A binder for this site on the eukaryotic protein N-alpha-acetyltransferase 15 (NatA auxiliary subunit-like) has to satisfy two kinds of chemistry at once. The surface is largely helical, and its nonpolar patches, which favor burial, lie among charged side chains that need either water or a polar partner.

The target sequence is: QRCYEHKQYRNGLKFCKQILSNPKFAEHGETLAMKGLTLNCLGKKEEAYDLVRRGLRNDLKSHVCWHVYGLLQRSDKKYDEAIKCYRNALKWDKDNLQILRDLSLLQIQMRDLEGYRVSCQGVHER

The starting design is a 66-residue minibinder with two helices: LSRLWRAAKAREYREIIEDLKELLRELDEEEEEAEEEGDEEEAEALREFKGGVRPEMRLLERILAQ

Co-folded model of the target and the binder:
């Protein structure tokens, strides 16, 4: 299963590089963010953050970019920062069940029971 | 790119499941301490919180099994 996931990281990285090599898409915010996600999964955390921040600069209202940025923060156990990122992602896609689920899991880990109940209501009303 | 996303989320969810198992162990210990101190209100709150954690962990396990 981890061999399958690592293959997806390699294939995903190759695909992102192909898109970004085209000058038309060289600053495509969501592709930059996905490349950063892949690099984080491969252990290149500093490079991952740089790419995601660049993606956000190019597409500040992207729920994908904010969601990925939050995943990087969670990976570093920066739960407060990750919550801020997920809330920004929900600002631009307020009914996204994946983001709502990820937010509720973070709130459980922080023992934020009131925030958990609110996020849970959003998921249940799906 | 959807396969990349799913692989990254699967990895993340496995980590979260392990974190939730540890949280449940910590809550068990805190509940025992509250009971020993006679703080039944705290013990009940911890039991209620544990009751919220377990279904979420089981949901993640089901998602990974697919």
């Amino acid at each position: 299963q981890r061999c399958y996931e690592h293959k997806q990281y390699r294939n995903g990285l190759k695909f992102c590089k192909q898109i970004l090599s085209n000058p038309k898409f060289a600053e495509h915010g969501e592709t930059l963010a996905m490349k950063g996600l892949t690099l984080n999964c491969l252990g290149k955390k500093e490079e991952a953050y740089d790419l995601v921040r660049r993606g956000l600069r190019n597409d500040l209202k992207s729920h994908v970019c904010w969601h990925v940025y939050g995943l990087l923060q969670r990976s570093d156990k920066k739960y407060d920062e990750a919550i801020k990122c997920y809330r920004n992602a929900l600002k631009w896609d307020k009914d996204n069940l994946q983001i709502l689920r990820d937010l509720s899991l973070l709130q459980i880990q922080m023992r934020d029971l009131e925030g958990y109940r609110v996020s849970c209501q959003g998921v249940h009303e799906r | 790119l959807s396969r990349l996303w799913r692989a990254a989320k699967a990895r993340e969810y496995r980590e979260i499941i392990e974190d939730l198992k540890e949280l449940l162990r910590e809550l068990d210990e805190e509940e025992e301490e509250a009971e020993e101190e006679g703080d039944e209100e705290e013990a009940e709150a911890l039991r209620e919180f544990k009751g919220g954690v377990r279904p979420e962990m089981r949901l993640l396990e089901r998602i990974l099994a697919q």

All structures and binding outcomes described here come from computation, not measurement. Each trial makes mutations in the reference, the best binder so far, which is initially the starting design and is replaced only when a variant ranks higher.

The first trial puts valine in place of Ala8, tyrosine in place of Arg11 and aspartate in place of Leu59, and it ranks lower. On the first helix, Val8 adds target Tyr9 and Cys41 to alanine's contact with Leu37, but Tyr11 gives up arginine's packing against Cys41. On the second, Asp59 loses a marginal contact with target Arg101. The losses may outweigh the gain, although no mutation is isolated.

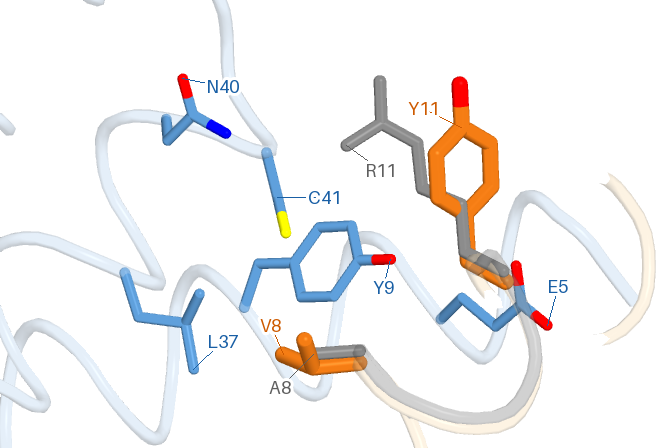
Valine in place of Ala8 and tyrosine in place of Arg11 near target Tyr9, Leu37 and Cys41, with old side chains gray, new ones orange and target residues blue. Only one of the repeated predictions is pictured each time, with dashes for its possible hydrogen bonds; the text goes by what most predictions agree on, which may be fewer bonds.

Glutamate in place of Leu1, methionine in place of Arg14 and arginine in place of Glu30 together rank far lower. The variant cannot be placed reliably. The original residues provide packing against target Phe15 and salt bridges to target Glu5 and Arg111, so several widely spaced attachments probably disappear at once.

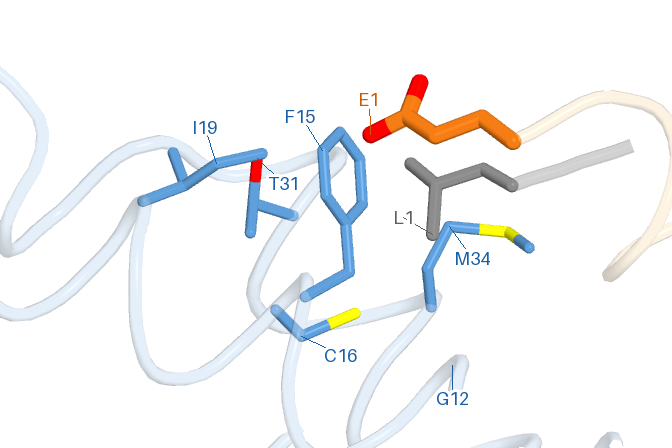
Glutamate in place of Leu1, with target Phe15, Ile19 and Met34.

With phenylalanine in place of Lys9 and isoleucine in place of Arg11, the design underperforms in silico. Phe9 meets target Leu37, His67 and Leu71, while Ile11 lies against target Tyr9 and Cys41. This extra nonpolar contact apparently does not repay the loss of lysine's salt bridge to target Asp102 and of some packing by binder Leu4.

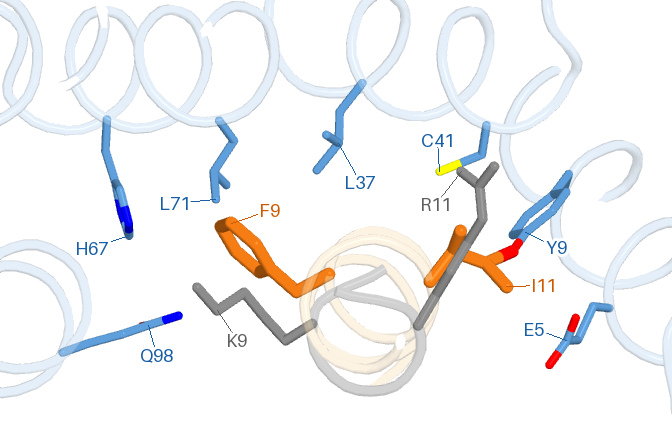
Phenylalanine in place of Lys9 and isoleucine in place of Arg11, with target Tyr9, Leu37, Cys41, His67 and Leu71.

Tyrosine in place of Leu27 with aspartate in place of Ile63 is predicted to destabilize the complex greatly. In the reference, Leu27 only grazes target Arg111 and Ile63 rests against target Arg101. No dependable arrangement emerges for the variant, leaving the cause unresolved.

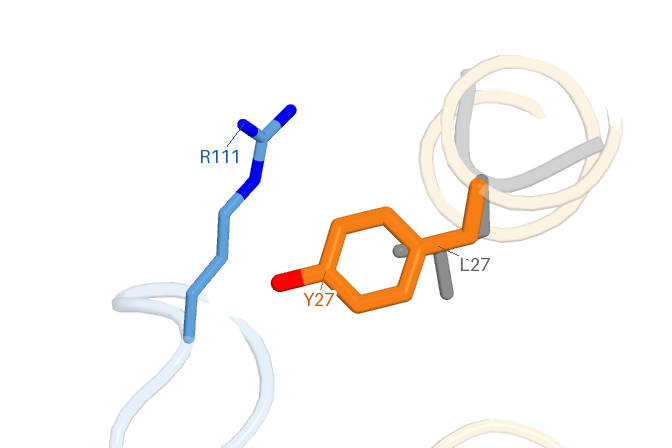
Tyrosine in place of Leu27, with target Arg111.

The next trial, phenylalanine in place of Trp5 and glutamate in place of Lys9, ranks far lower. Phe5 occupies the same largely nonpolar patch but lacks the indole NH, and the hydrogen bond to target Gln98 disappears. Glu9 turns the salt bridge with target Asp102 into a close approach of two negative charges. Either change could be costly.

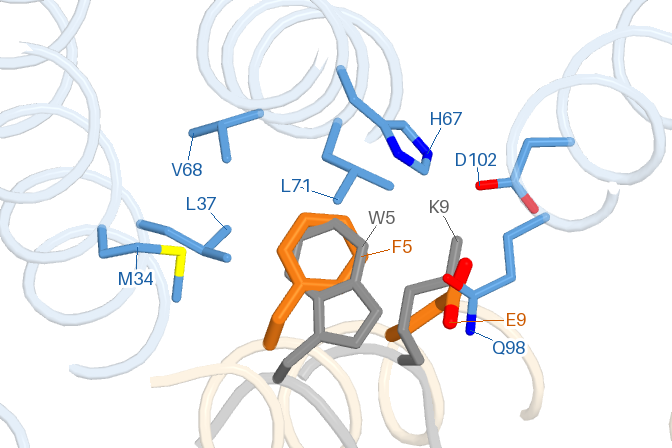
Phenylalanine in place of Trp5 and glutamate in place of Lys9, with target Met34, His67, Gln98 and Asp102.

Asparagine in place of Leu1 and phenylalanine in place of Leu23 underperform severely in silico. The leucines cover target Phe15 and Ile108, respectively. A polar amide may suit the former poorly and a rigid ring may crowd the latter, but the variant yields no trustworthy structure to check.

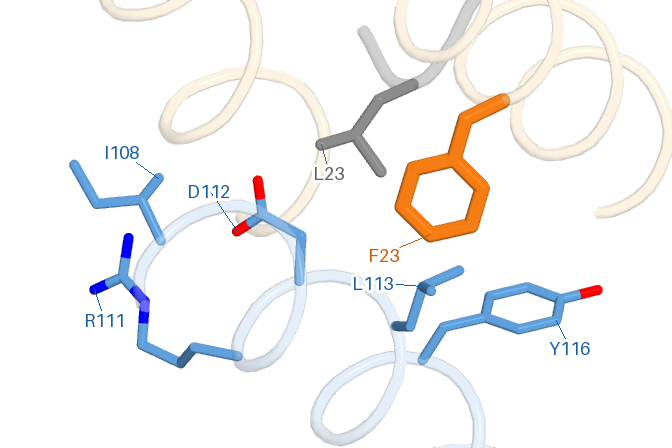
Phenylalanine in place of Leu23, with target Ile108, Arg111 and Leu113.

Lysine in place of Arg3, proline in place of Ala10 and valine in place of Ile16 rank far below the reference. The binding mode becomes uncertain. Arg3 originally contacts target Gln8, and Ile16 target Arg74 and Leu105. Ala10 hardly reaches the target, yet proline there is a plausible culprit because it interrupts backbone hydrogen bonding within the first helix.

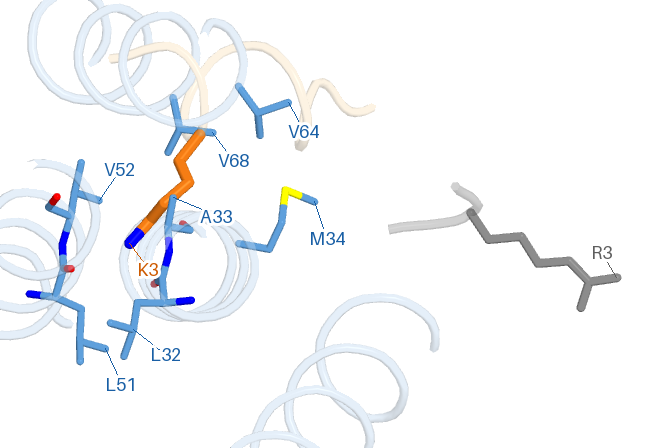
Lysine in place of Arg3, superposed on the reference pose, with target Leu32, Ala33 and Met34.

Isoleucine in place of Arg14 with aspartate in place of Glu48 is predicted to destabilize the complex. Salt bridges to target Glu5 and Arg117 vanish, and neither new residue makes a lasting contact. Aspartate keeps the charge but, being one methylene shorter, may lack the reach.

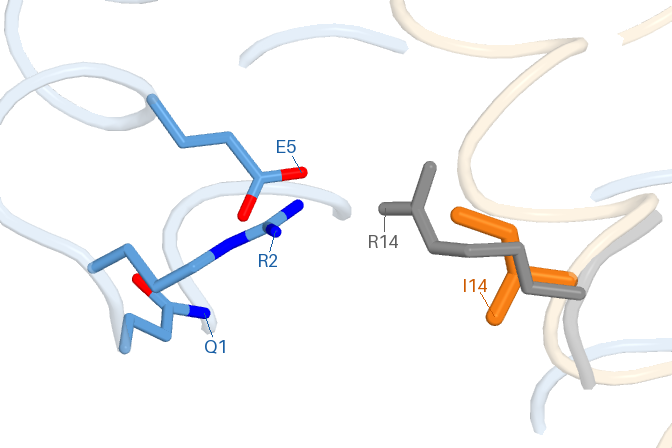
Isoleucine in place of Arg14, with target Gln1, Arg2 and Glu5.

A variant with arginine in place of Leu4 and glutamate in place of Arg11 ranks far lower. Its position on the target is poorly defined. Leu4 normally nestles among target Tyr9, Met34 and Thr38, where a charge would probably be expensive to bury, and the contact of position 11 with target Cys41 may also suffer.

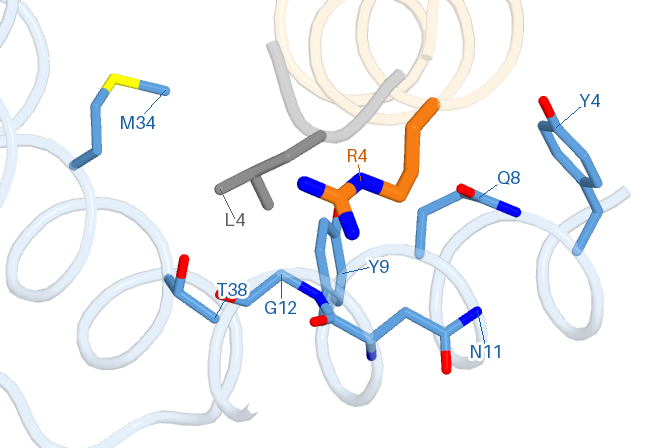
Arginine in place of Leu4, superposed on the reference pose, with target Tyr9, Met34 and Thr38.

Phenylalanine in place of Arg11 and methionine in place of Arg14 are predicted to destabilize the complex strongly. Phe11 retains target Cys41 and adds Tyr9, but Met14 cannot form the salt bridge to target Glu5, and binder Ala7 loses its packing against target Glu5 and Gln8. Nonpolar contact again seems a poor exchange for a charge pair.

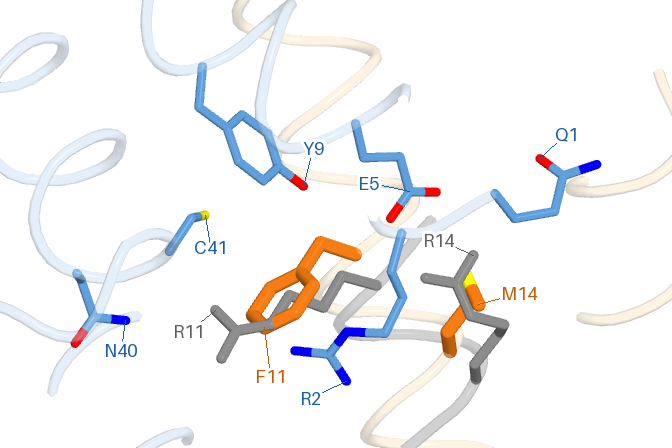
Phenylalanine in place of Arg11 and methionine in place of Arg14, with target Glu5, Tyr9 and Cys41.

Histidine in place of Phe49, on the second helix, ranks far higher. Both rings lie against target Arg111 and Leu113, but histidine also forms a hydrogen bond to the backbone of target Ile108. Nearby, binder Asp19 and Leu23 gain contact with target Gln109, although the links from binder Tyr13 to target Asp102 and from Asp19 to target Lys77 lapse. The gain belongs to this single mutation, plausibly because imidazole satisfies a backbone polar group as a phenyl ring cannot. The variant becomes the reference.

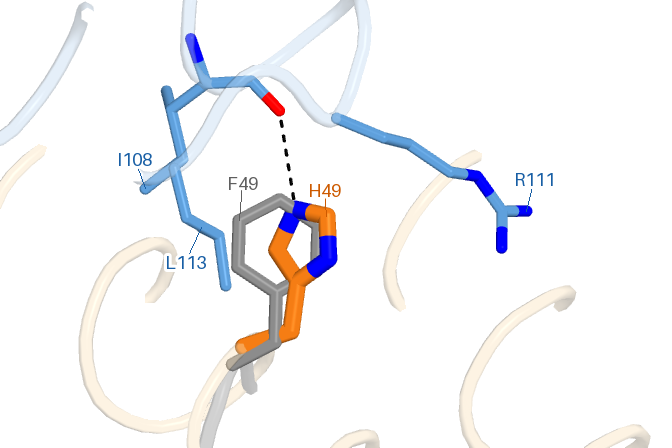
Histidine in place of Phe49, with target Ile108, Arg111 and Leu113.

Leucine in place of Ala8, histidine in place of Arg11 and isoleucine in place of Leu64 outperform this reference in silico. Leu8 extends beyond target Leu37 to Tyr9, Thr38 and Cys41. His11 stays against Cys41 but loses arginine's hydrogen bond to its backbone, and position 64 remains off the interface. Binder Asp19 also regains target Lys77. Better filling by Leu8 is a reasonable but unisolated explanation, since Val8 also added contacts in a variant that ranked lower. All three mutations are carried forward.

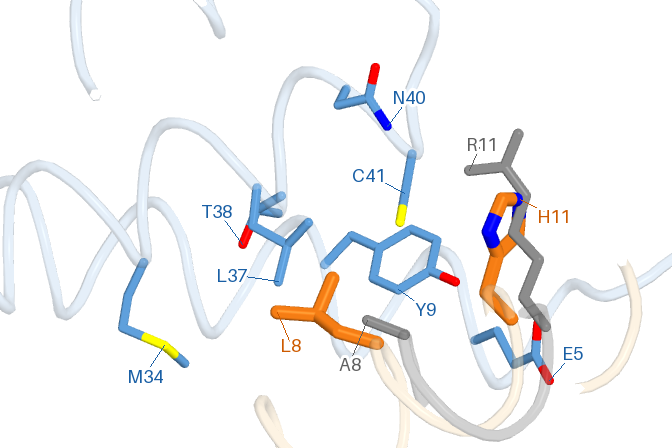
Leucine in place of Ala8 and histidine in place of Arg11, with target Tyr9, Leu37, Thr38 and Cys41.

Isoleucine in place of Gly52 leaves the ranking essentially unchanged. Where glycine makes only glancing contact, isoleucine covers target Ile108, Leu113 and Tyr116. However, binder His49 loses its packing against Ile108, and binder Leu20 and Leu23 lose target Gln109, suggesting that contact is mostly redistributed. The mutation is not kept.

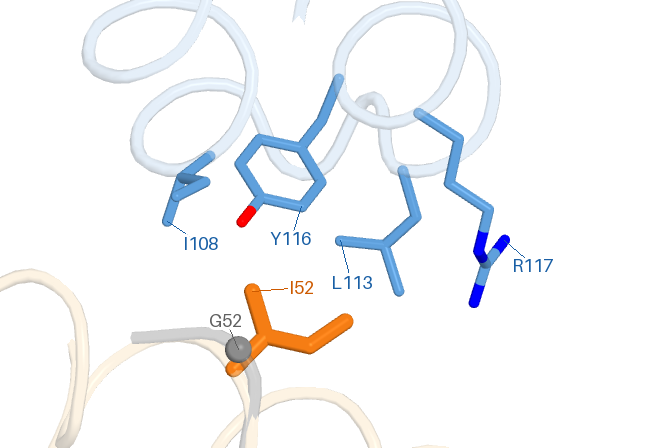
Isoleucine in place of Gly52, with target Ile108, Leu113 and Tyr116.

Arginine in place of Glu42 ranks about level with the reference and is not adopted. Neither side chain engages the target steadily from this part of the second helix, which probably explains why charge reversal is tolerated.

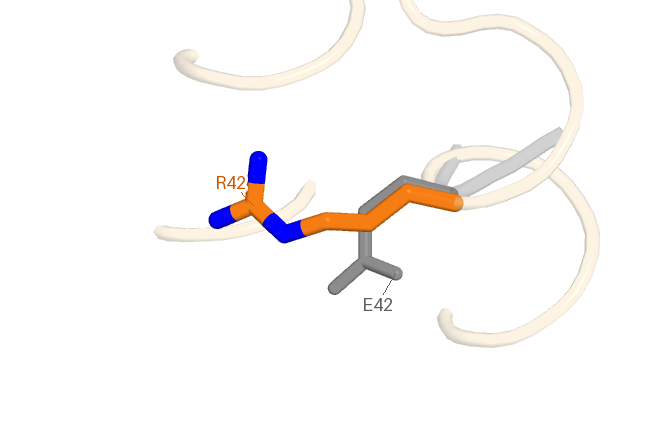
Arginine in place of Glu42, with no target residue near enough to be shown.

Valine in place of Tyr13 underperforms heavily in silico. No convincing binding mode remains, a result that tyrosine's light contacts with target Arg101, Asp102 and Leu105 do not explain. Valine's weaker preference for helices may contribute.

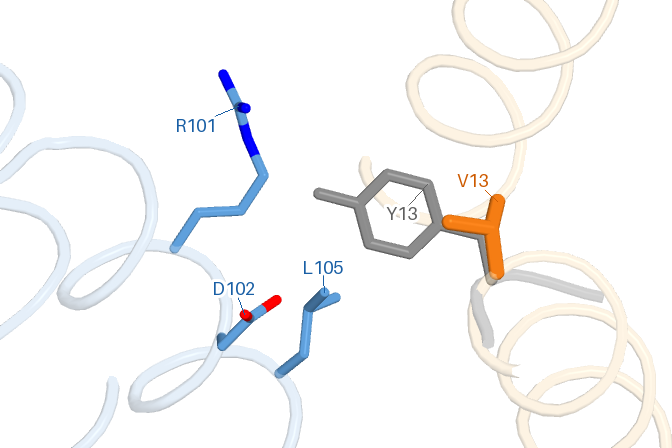
Valine in place of Tyr13, superposed on the reference pose, with target Arg101, Asp102 and Leu105.

Asparagine in place of Asp19 is predicted to destabilize the complex sharply. Aspartate forms salt bridges with target Arg74 and Lys77, whereas the neutral amide only brushes target Arg74 and Gln109. Because the two side chains are nearly the same size, this trial points to charge as the important property.

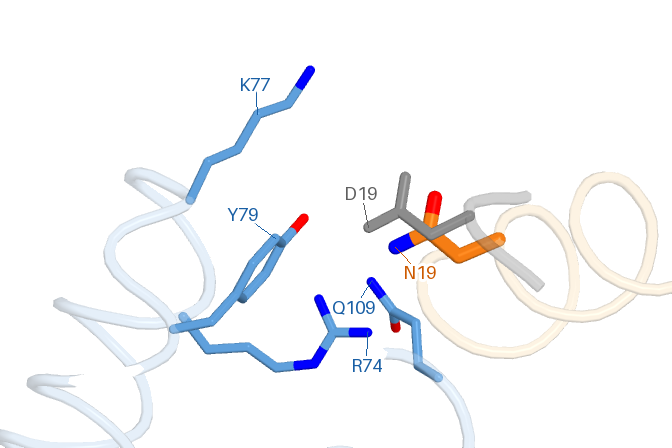
Asparagine in place of Asp19, with target Arg74, Lys77, Tyr79 and Gln109.

Proline in place of Arg3 with valine in place of Ile16 ranks higher, and both mutations are retained. Position 3 remains at the fringe near target Gln8, and Val16 keeps isoleucine's contact with target Arg74. The benefit may be indirect, as binder Glu12 gains target Leu71 and binder Tyr13 recovers its hydrogen bond to target Asp102. Proline is generally easier to accommodate in a helix's first turn, and the tolerance of Val16 here strengthens the earlier suspicion of Pro10.

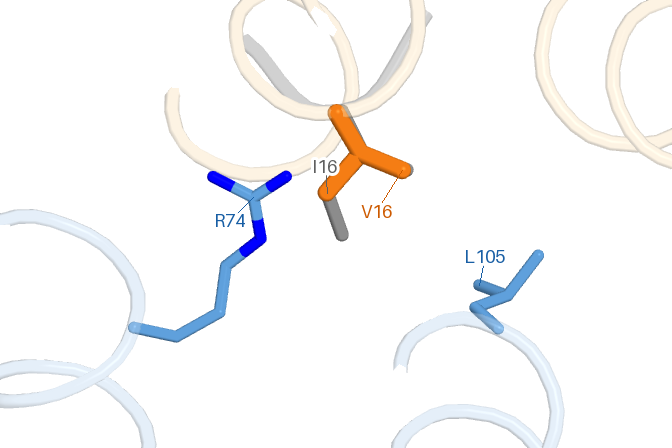
Valine in place of Ile16, with target Arg74 and Leu105.

The best design overall ranks far above the start and has a confidently predicted interface. It carries Pro3, Leu8, His11, Val16, His49 and Ile64: LSPLWRALKAHEYREVIEDLKELLRELDEEEEEAEEEGDEEEAEALREHKGGVRPEMRLLERIIAQ

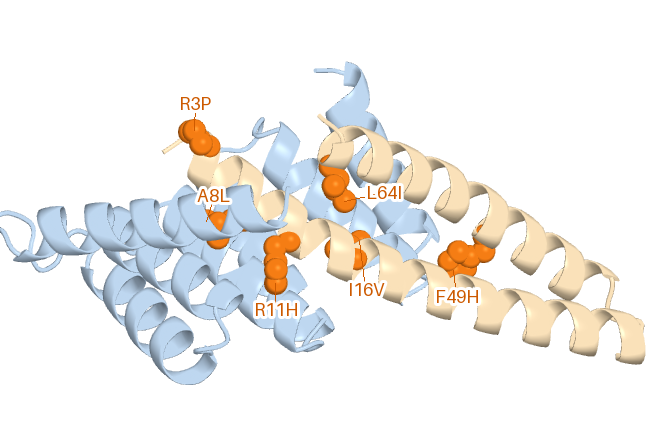
The final complex, with the target pale blue, the binder pale orange and side chains that differ from the start as orange spheres.

The predictions favor a binder that covers the target patch around Tyr9, Met34, Leu37 and Leu71 with large hydrophobic side chains, here Leu4, Trp5 and Leu8, with the tryptophan also bonding to target Gln98. They favor complementary charges along the same helix: binder Lys9 and Arg14 opposite target Asp102 and Glu5, binder Glu26 and Glu30 opposite target Arg111, and binder Asp19 opposite target Arg74 and Lys77. The clearest evidence, from single mutations, supports the binder's carboxylate at 19, tyrosine at 13 and, at 49, a ring that can both pack and hydrogen-bond to the target backbone. Combined mutations suggest more tentatively that a designer should avoid trading salt bridges for nonpolar bulk, facing target Asp102 with a new acid, charging binder position 4, or placing proline deep within the first helix.